# Designing a minibinder against the toxin HicA

How can a small protein grip a surface that mixes greasy and polar groups? This site on the bacterial toxin HicA places aliphatic side chains beside an arginine and a lysine, flanked by loops rich in histidine and asparagine. A binder must cover the hydrocarbon without stranding polar groups that give up their water.

Target sequence: MINPLTPRDIVQKLRALGFSGPYPGGNHQYMVKGSLKVRIPNPHHGQTISVGLVNKIIRQAGLTEEEWEKA

Starting binder, 82 residues: MKKLTEDEKELLDLLYYEFEYIENPTDEEFEKIFIELMEEYGEERFVKISERILSKFEAKSEFDIKMMENLEKFVKKNNLNQ

In silico complex, binder last:
Amino acid sequence: MINPLTPRDIVQKLRALGFSGPYPGGNHQYMVKGSLKVRIPNPHHGQTISVGLVNKIIRQAGLTEEEWEKA
Amino acid sequence: MKKLTEDEKELLDLLYYEFEYIENPTDEEFEKIFIELMEEYGEERFVKISERILSKFEAKSEFDIKMMENLEKFVKKNNLNQ
């Protein structure tokens, strides 16, 4: 069950799952685990990032929904 | 500005995420991303949500204006090709 999250929530989840960062980048901060590099989204319509984009982040991070939810 | 539905907010989040990365996107880059999103959503759903965004969204920056203009062009092309 994936819920909308703030960018800070996304960072906290990725850290719990072994990513380092966030680091400064162009228009987005990013986080790293091994060869994986995941951009942190900017909010545009309120404080939270929509479920669809959160799911995209999970896939980019090489994670299953189950792994994400346990963190 | 009218409230965005959950579907409209989601599509906009995805559009911003894809395009904020690209400094000064070309028309070709816009079209590529729209096709990819349309494939993920289904053509009918993508067009419907996009039309609702175009009717509601108040573009405030040059980036927003450019993105909405390209989205409108893409949607019109797909409607004519139906």

Every structure and binding effect here is a computer prediction, not a measurement. Each candidate is built from and compared with the template, the best design so far.

## 1. D13->N

Can we order D13->N without worrying about losing binding?

Result: No, predicted binding drops sharply. In the binder's first helix, D13 hydrogen-bonds to the side chain and backbone of target S50 and rests against target L53. With asparagine, no reliable complex emerges. The two are similar in size, so the carboxylate's charge or paired acceptor oxygens probably matter.

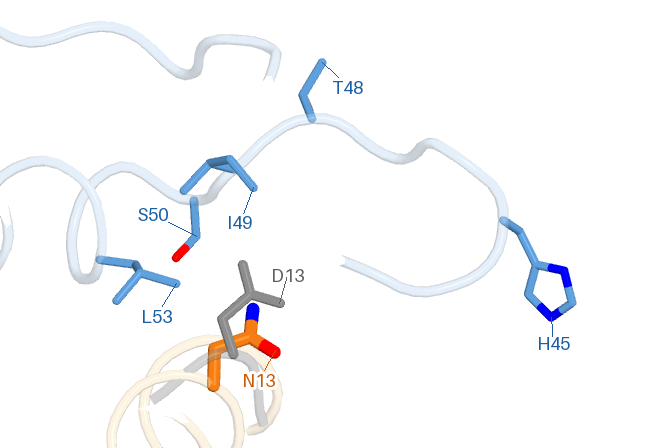
D13->N near target H45, S50 and L53, with the old side chain gray, the new one orange and target residues blue. The close-ups each come from a single predicted structure, whose polar contacts are dashed; the description keeps to bonds found in a majority of the models.

## 2. D13->H/Y17->W/E20->A

Would D13->H/Y17->W/E20->A be a stronger or a weaker candidate?

Result: Much weaker, the prediction suggests. The binder's placement becomes uncertain. Besides D13, it gives up Y17, which lies against target R39, P41, L53, K56, I57 and Q60, and E20, whose hydrogen bonds reach target H28, N42 and H44. Any of these losses could be responsible.

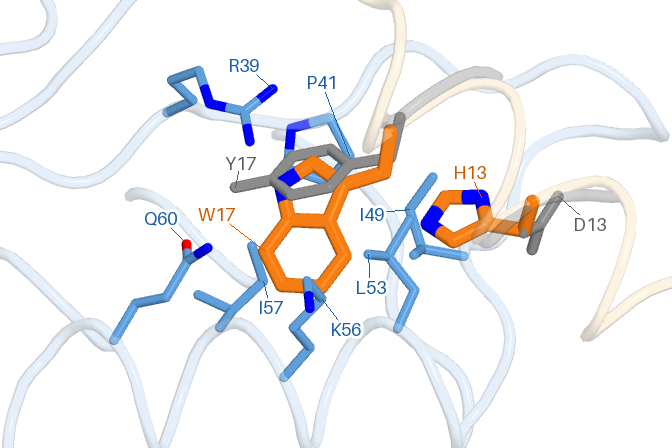
Y17->W and D13->H laid onto the template's pose, near target R39, P41, L53 and I57.

## 3. E10->H/Y16->F/E20->L

Does E10->H/Y16->F/E20->L improve binding?

Result: No, modelled binding is far worse. In the template, E10 hydrogen-bonds to the backbone of target G52, and Y16 leans on target H44 and H45. The variant finds no convincing fit. Leucine cannot supply E20's side-chain hydrogen bonds, though its effect is not isolated.

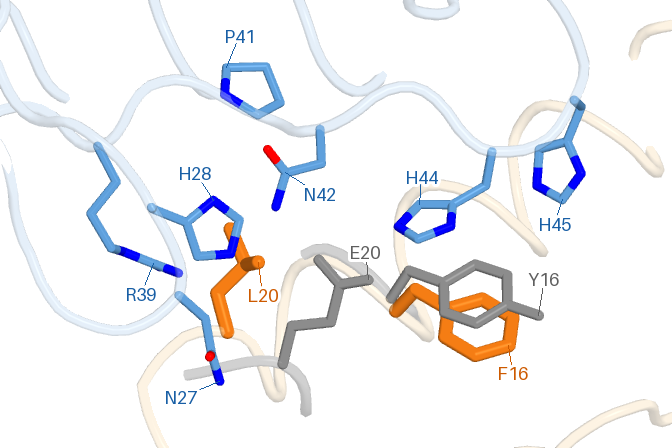
E20->L and Y16->F laid onto the template's pose, near target H28, N42, H44 and H45.

## 4. K9->S

Is K9->S safe to order?

Result: No, binding is predicted to drop. K9, in the first helix, only grazes target H45 and S50, yet serine leaves the binding mode in doubt. Such light contact explains little; serine's weaker preference for helices may contribute.

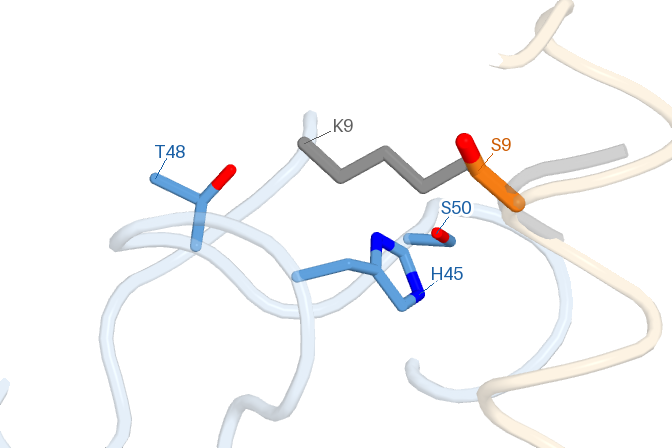
K9->S beside target H45, T48 and S50.

## 5. E20->D

Would E20->D bind more strongly or more weakly?

Result: Neither; it seems equivalent in the model. The shorter acid keeps a hydrogen bond to target H44, and its backbone still bonds to target N27, but it loses target H28 and N42. A new salt bridge between binder E40 and target K56 may compensate. The starting design remains the template.

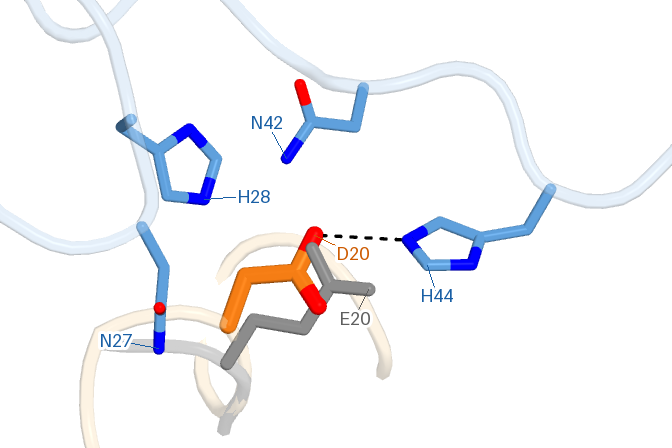
E20->D among target N27, H28, N42 and H44.

## 6. E10->T/F19->A/N24->D

Does E10->T/F19->A/N24->D improve binding?

Result: Yes, according to the prediction. T10 still touches target G52, although E10's hydrogen bond there and its contact with target S50 disappear. Positions 19 and 24 make no lasting target contact. Elsewhere, binder K9 meets target S50, Y17 meets target H28, and E18 forms a salt bridge with target R39. The helix may seat better, but no single substitution can take credit. All three enter the template.

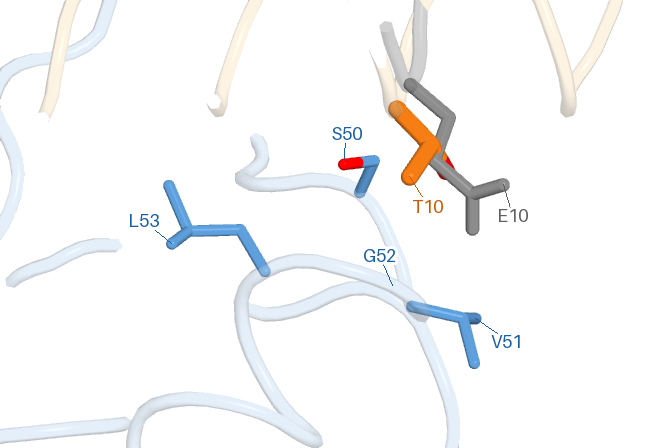
E10->T beside target S50, V51, G52 and L53.

## 7. K32->R/E69->R

Can we order K32->R/E69->R without risking binding?

Result: Yes, computed binding improves. These positions, in the second and fourth helices, stay clear of the target before and after. Binder L14 even loses contact with target L53, and E18 with target R39, so the contacts do not explain the gain. Both arginines carry forward.

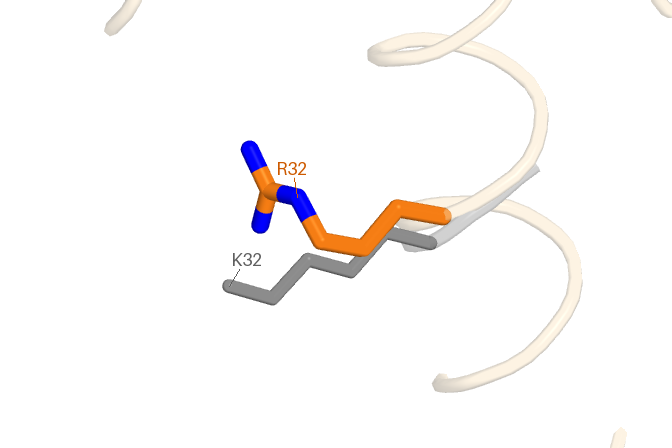
K32->R, with no target residue close enough to draw.

## 8. L12->N/D13->M/F57->H

Would L12->N/D13->M/F57->H make a stronger or a weaker binder?

Result: Far weaker, as predicted here. No dependable arrangement is found. Binder L12 and F57 had only brushed the target's histidine loop, whereas methionine removes the carboxylate that bonds to target S50. Given candidate 1, position 13 is the leading suspect.

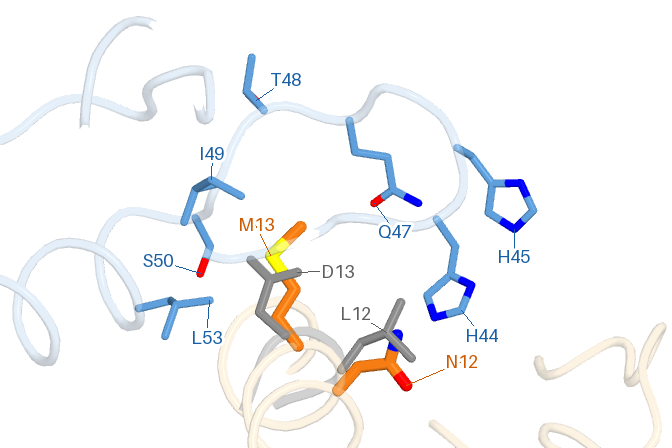
D13->M and L12->N near target H44, H45, S50 and L53.

## 9. Y16->A/Y17->I/E23->Q

Does Y16->A/Y17->I/E23->Q help binding?

Result: No, expected binding falls steeply. The model cannot place this binder with confidence. Alanine removes the ring that lay on target H44, and isoleucine lacks Y17's reach, flat face and hydroxyl. The lost rings plausibly matter more than loop residue E23, which only skimmed target N27.

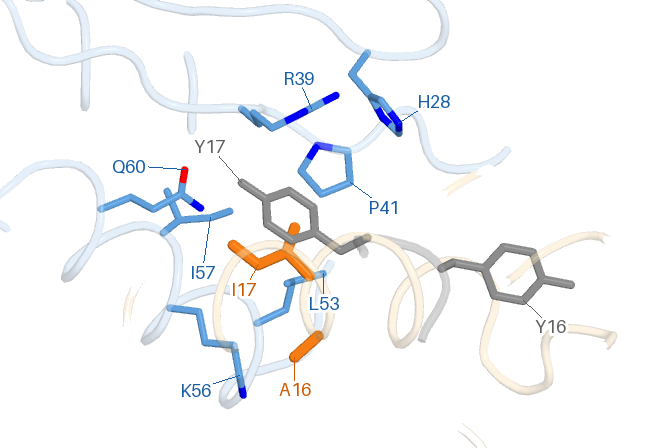
Y17->I and Y16->A near target H28, R39, P41, L53 and Q60.

## 10. S61->P

Can we order S61->P and keep binding?

Result: No, binding is expected to fall. Neither residue at this binder loop position holds on to the target. Binder L14 regains target L53, while M1 leaves target H45. Proline restricts the backbone and may distort the loop, but the contacts offer no clear cause.

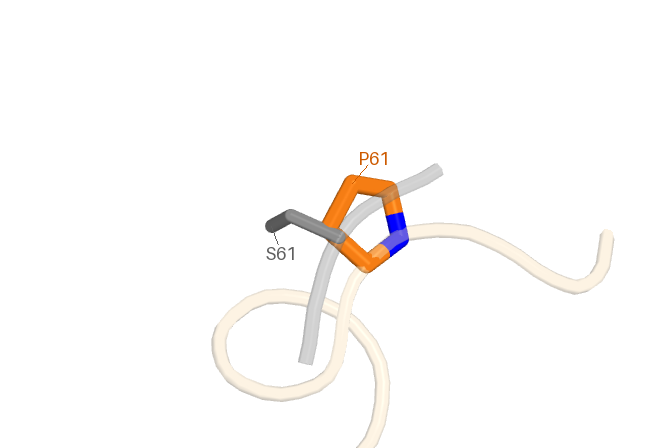
S61->P, with no target residue within drawing range.

## 11. L15->A

Would L15->A be a stronger or a weaker candidate?

Result: Stronger, the model suggests. Position 15, in the first helix, has no steady target contact either way. However, binder T10 gains a hydrogen bond to the backbone of target G52 and L14 settles against target L53, while M1 and K9 lose contacts. Trimming the side chain may let the helix shift. A15 joins the template.

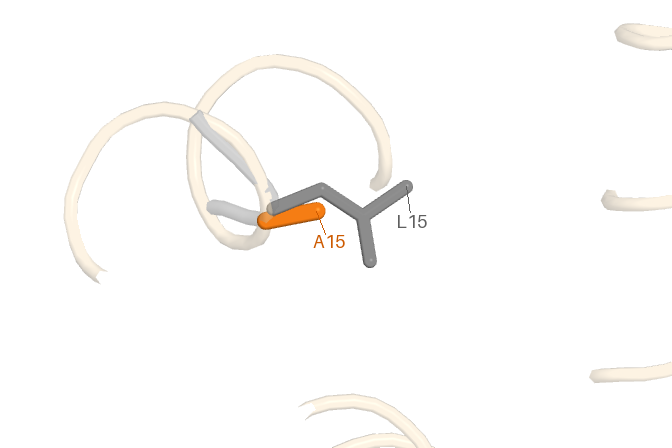
L15->A, with no target residue near enough to show.

## 12. L4->Q

Does L4->Q improve binding?

Result: No, it makes predicted binding worse. L4, in the binder's opening loop, rests on target H45, and glutamine lets go. A nonpolar side chain seems better suited to covering that ring.

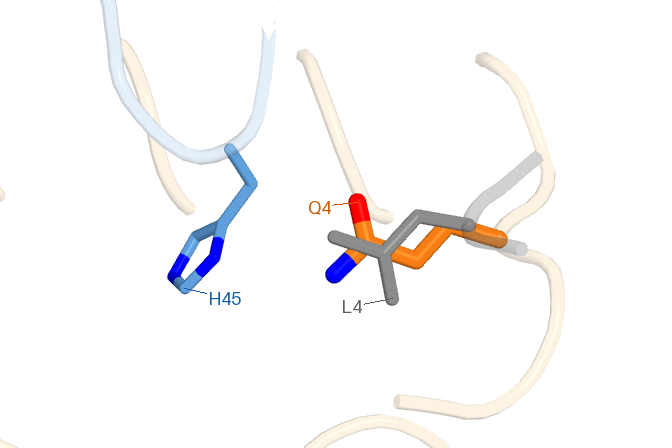
L4->Q beside target H45.

## 13. E6->L

Can we order E6->L without worry?

Result: No, modelled binding suffers a large loss. E6, early in the first helix, touches target V51 and hydrogen-bonds to its backbone. Leucine does neither, and binder T10 also loses target G52. New contacts from binder K9 to target T48 and F57 to target H45 apparently cannot compensate.

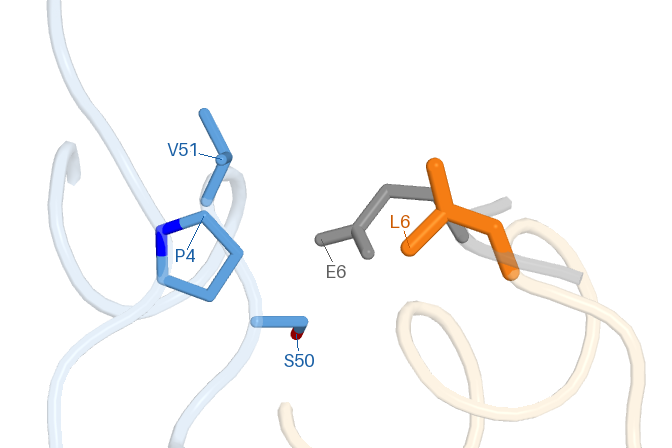
E6->L near target P4, S50 and V51.

## 14. E6->D

Would E6->D be stronger or weaker?

Result: Weaker, by prediction. Aspartate keeps the charge but loses target V51, and T10's hydrogen bond to target G52 goes too, although binder F57 picks up target H45. Together with the larger loss for leucine, this suggests position 6 needs both a polar tip and glutamate's length.

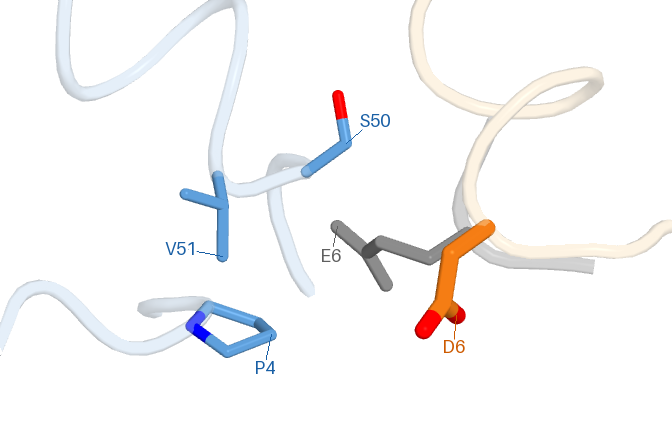
E6->D near target P4, S50 and V51.

## 15. E44->K

Does E44->K improve binding?

Result: Yes, in the computed comparison. Binder position 44, in the third helix, has no persistent target contact with either charge. The contacts leave this gain unexplained, though an effect within the binder's fold is possible. K44 enters the template.

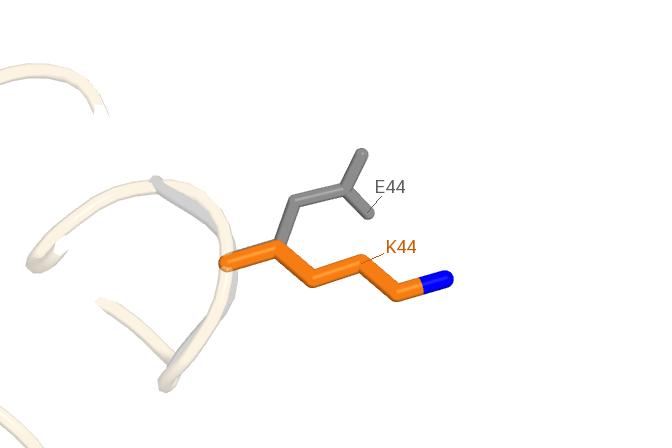
E44->K, with no target residue close enough to appear.

## 16. F57->H

Is F57->H a safe order?

Result: No, predicted binding declines. In a binder loop, F57 lightly touches target H44, and histidine loses that touch. Binder D13 also loses its hydrogen bond and packing with target H45. The nonpolar ring may therefore support the interface indirectly.

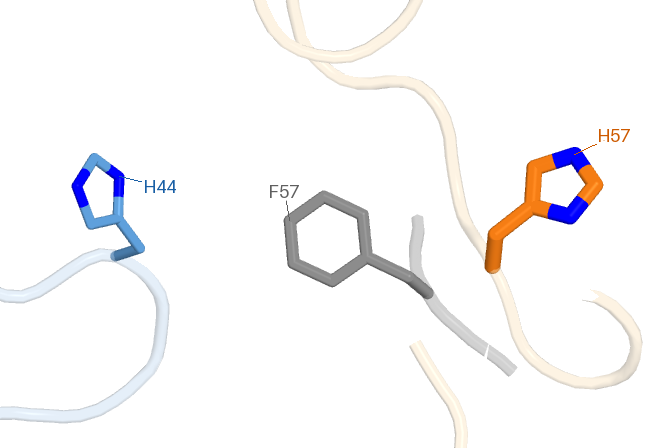
F57->H near target H44.

## 17. Y16->Q/Y17->F

Would Y16->Q/Y17->F be a stronger or a weaker candidate?

Result: Much weaker, the calculation indicates. Q16 stays against target H44 and adds a hydrogen bond to target H45. F17 keeps tyrosine's packing but loses the hydrogen bonds to target Q60 and the backbone of target R39. Binder D13 also leaves target H45, and E20 no longer packs against target N27. The missing hydroxyl at 17 is a plausible cause, but neither substitution is tested alone.

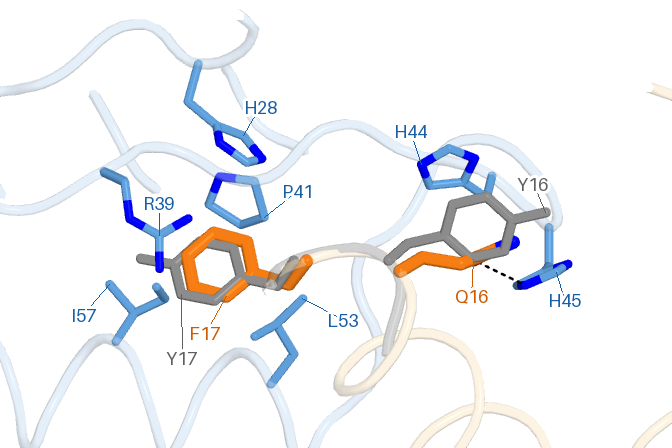
Y17->F and Y16->Q among target H28, R39, P41, H44 and H45.

## What this target wants

Candidate 15 is the best overall, with a confidently modelled interface and far better predicted binding than the start. It carries E10->T/L15->A/F19->A/N24->D/K32->R/E44->K/E69->R.

Final sequence: MKKLTEDEKTLLDLAYYEAEYIEDPTDEEFERIFIELMEEYGEKRFVKISERILSKFEAKSEFDIKMMRNLEKFVKKNNLNQ

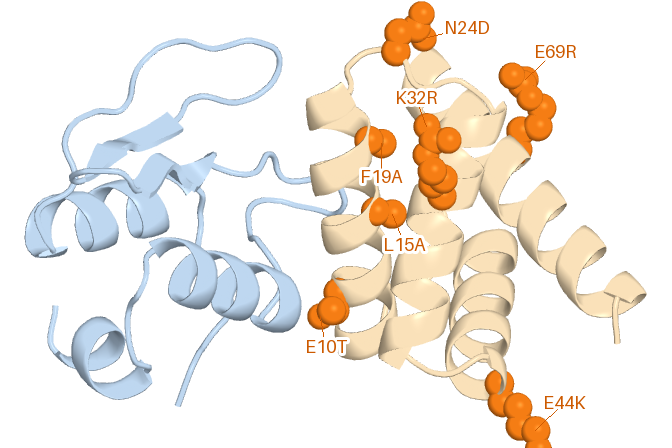
The final complex, with the target pale blue, the binder pale orange and side chains that differ from the start as orange spheres.

The predictions favor an interface carried by the binder's first helix. They favor aspartate at 13, bonding to target S50 and H45, and tyrosine at 17, covering target P41, L53 and I57 while bonding to target R39 and Q60. Position 20 suits an acid of either length facing the target's histidines.

Around these, the best model sets binder T10 against target G52, L14 against target L53, and Y16 against target H44. Binder E18 pairs with target R39 and K56, and Y21 lies against that arginine. The predictions also favor nonpolar L4 and F57 beside the histidine loop, alanine at 15, and glutamate at 6, although its contact with target V51 is not steady in the final model.

They argue against neutralizing D13, shortening K9 to serine, making position 6 shorter or greasy, and putting proline at 61. Replacing the tyrosines also looks risky, though that evidence comes only from combined substitutions.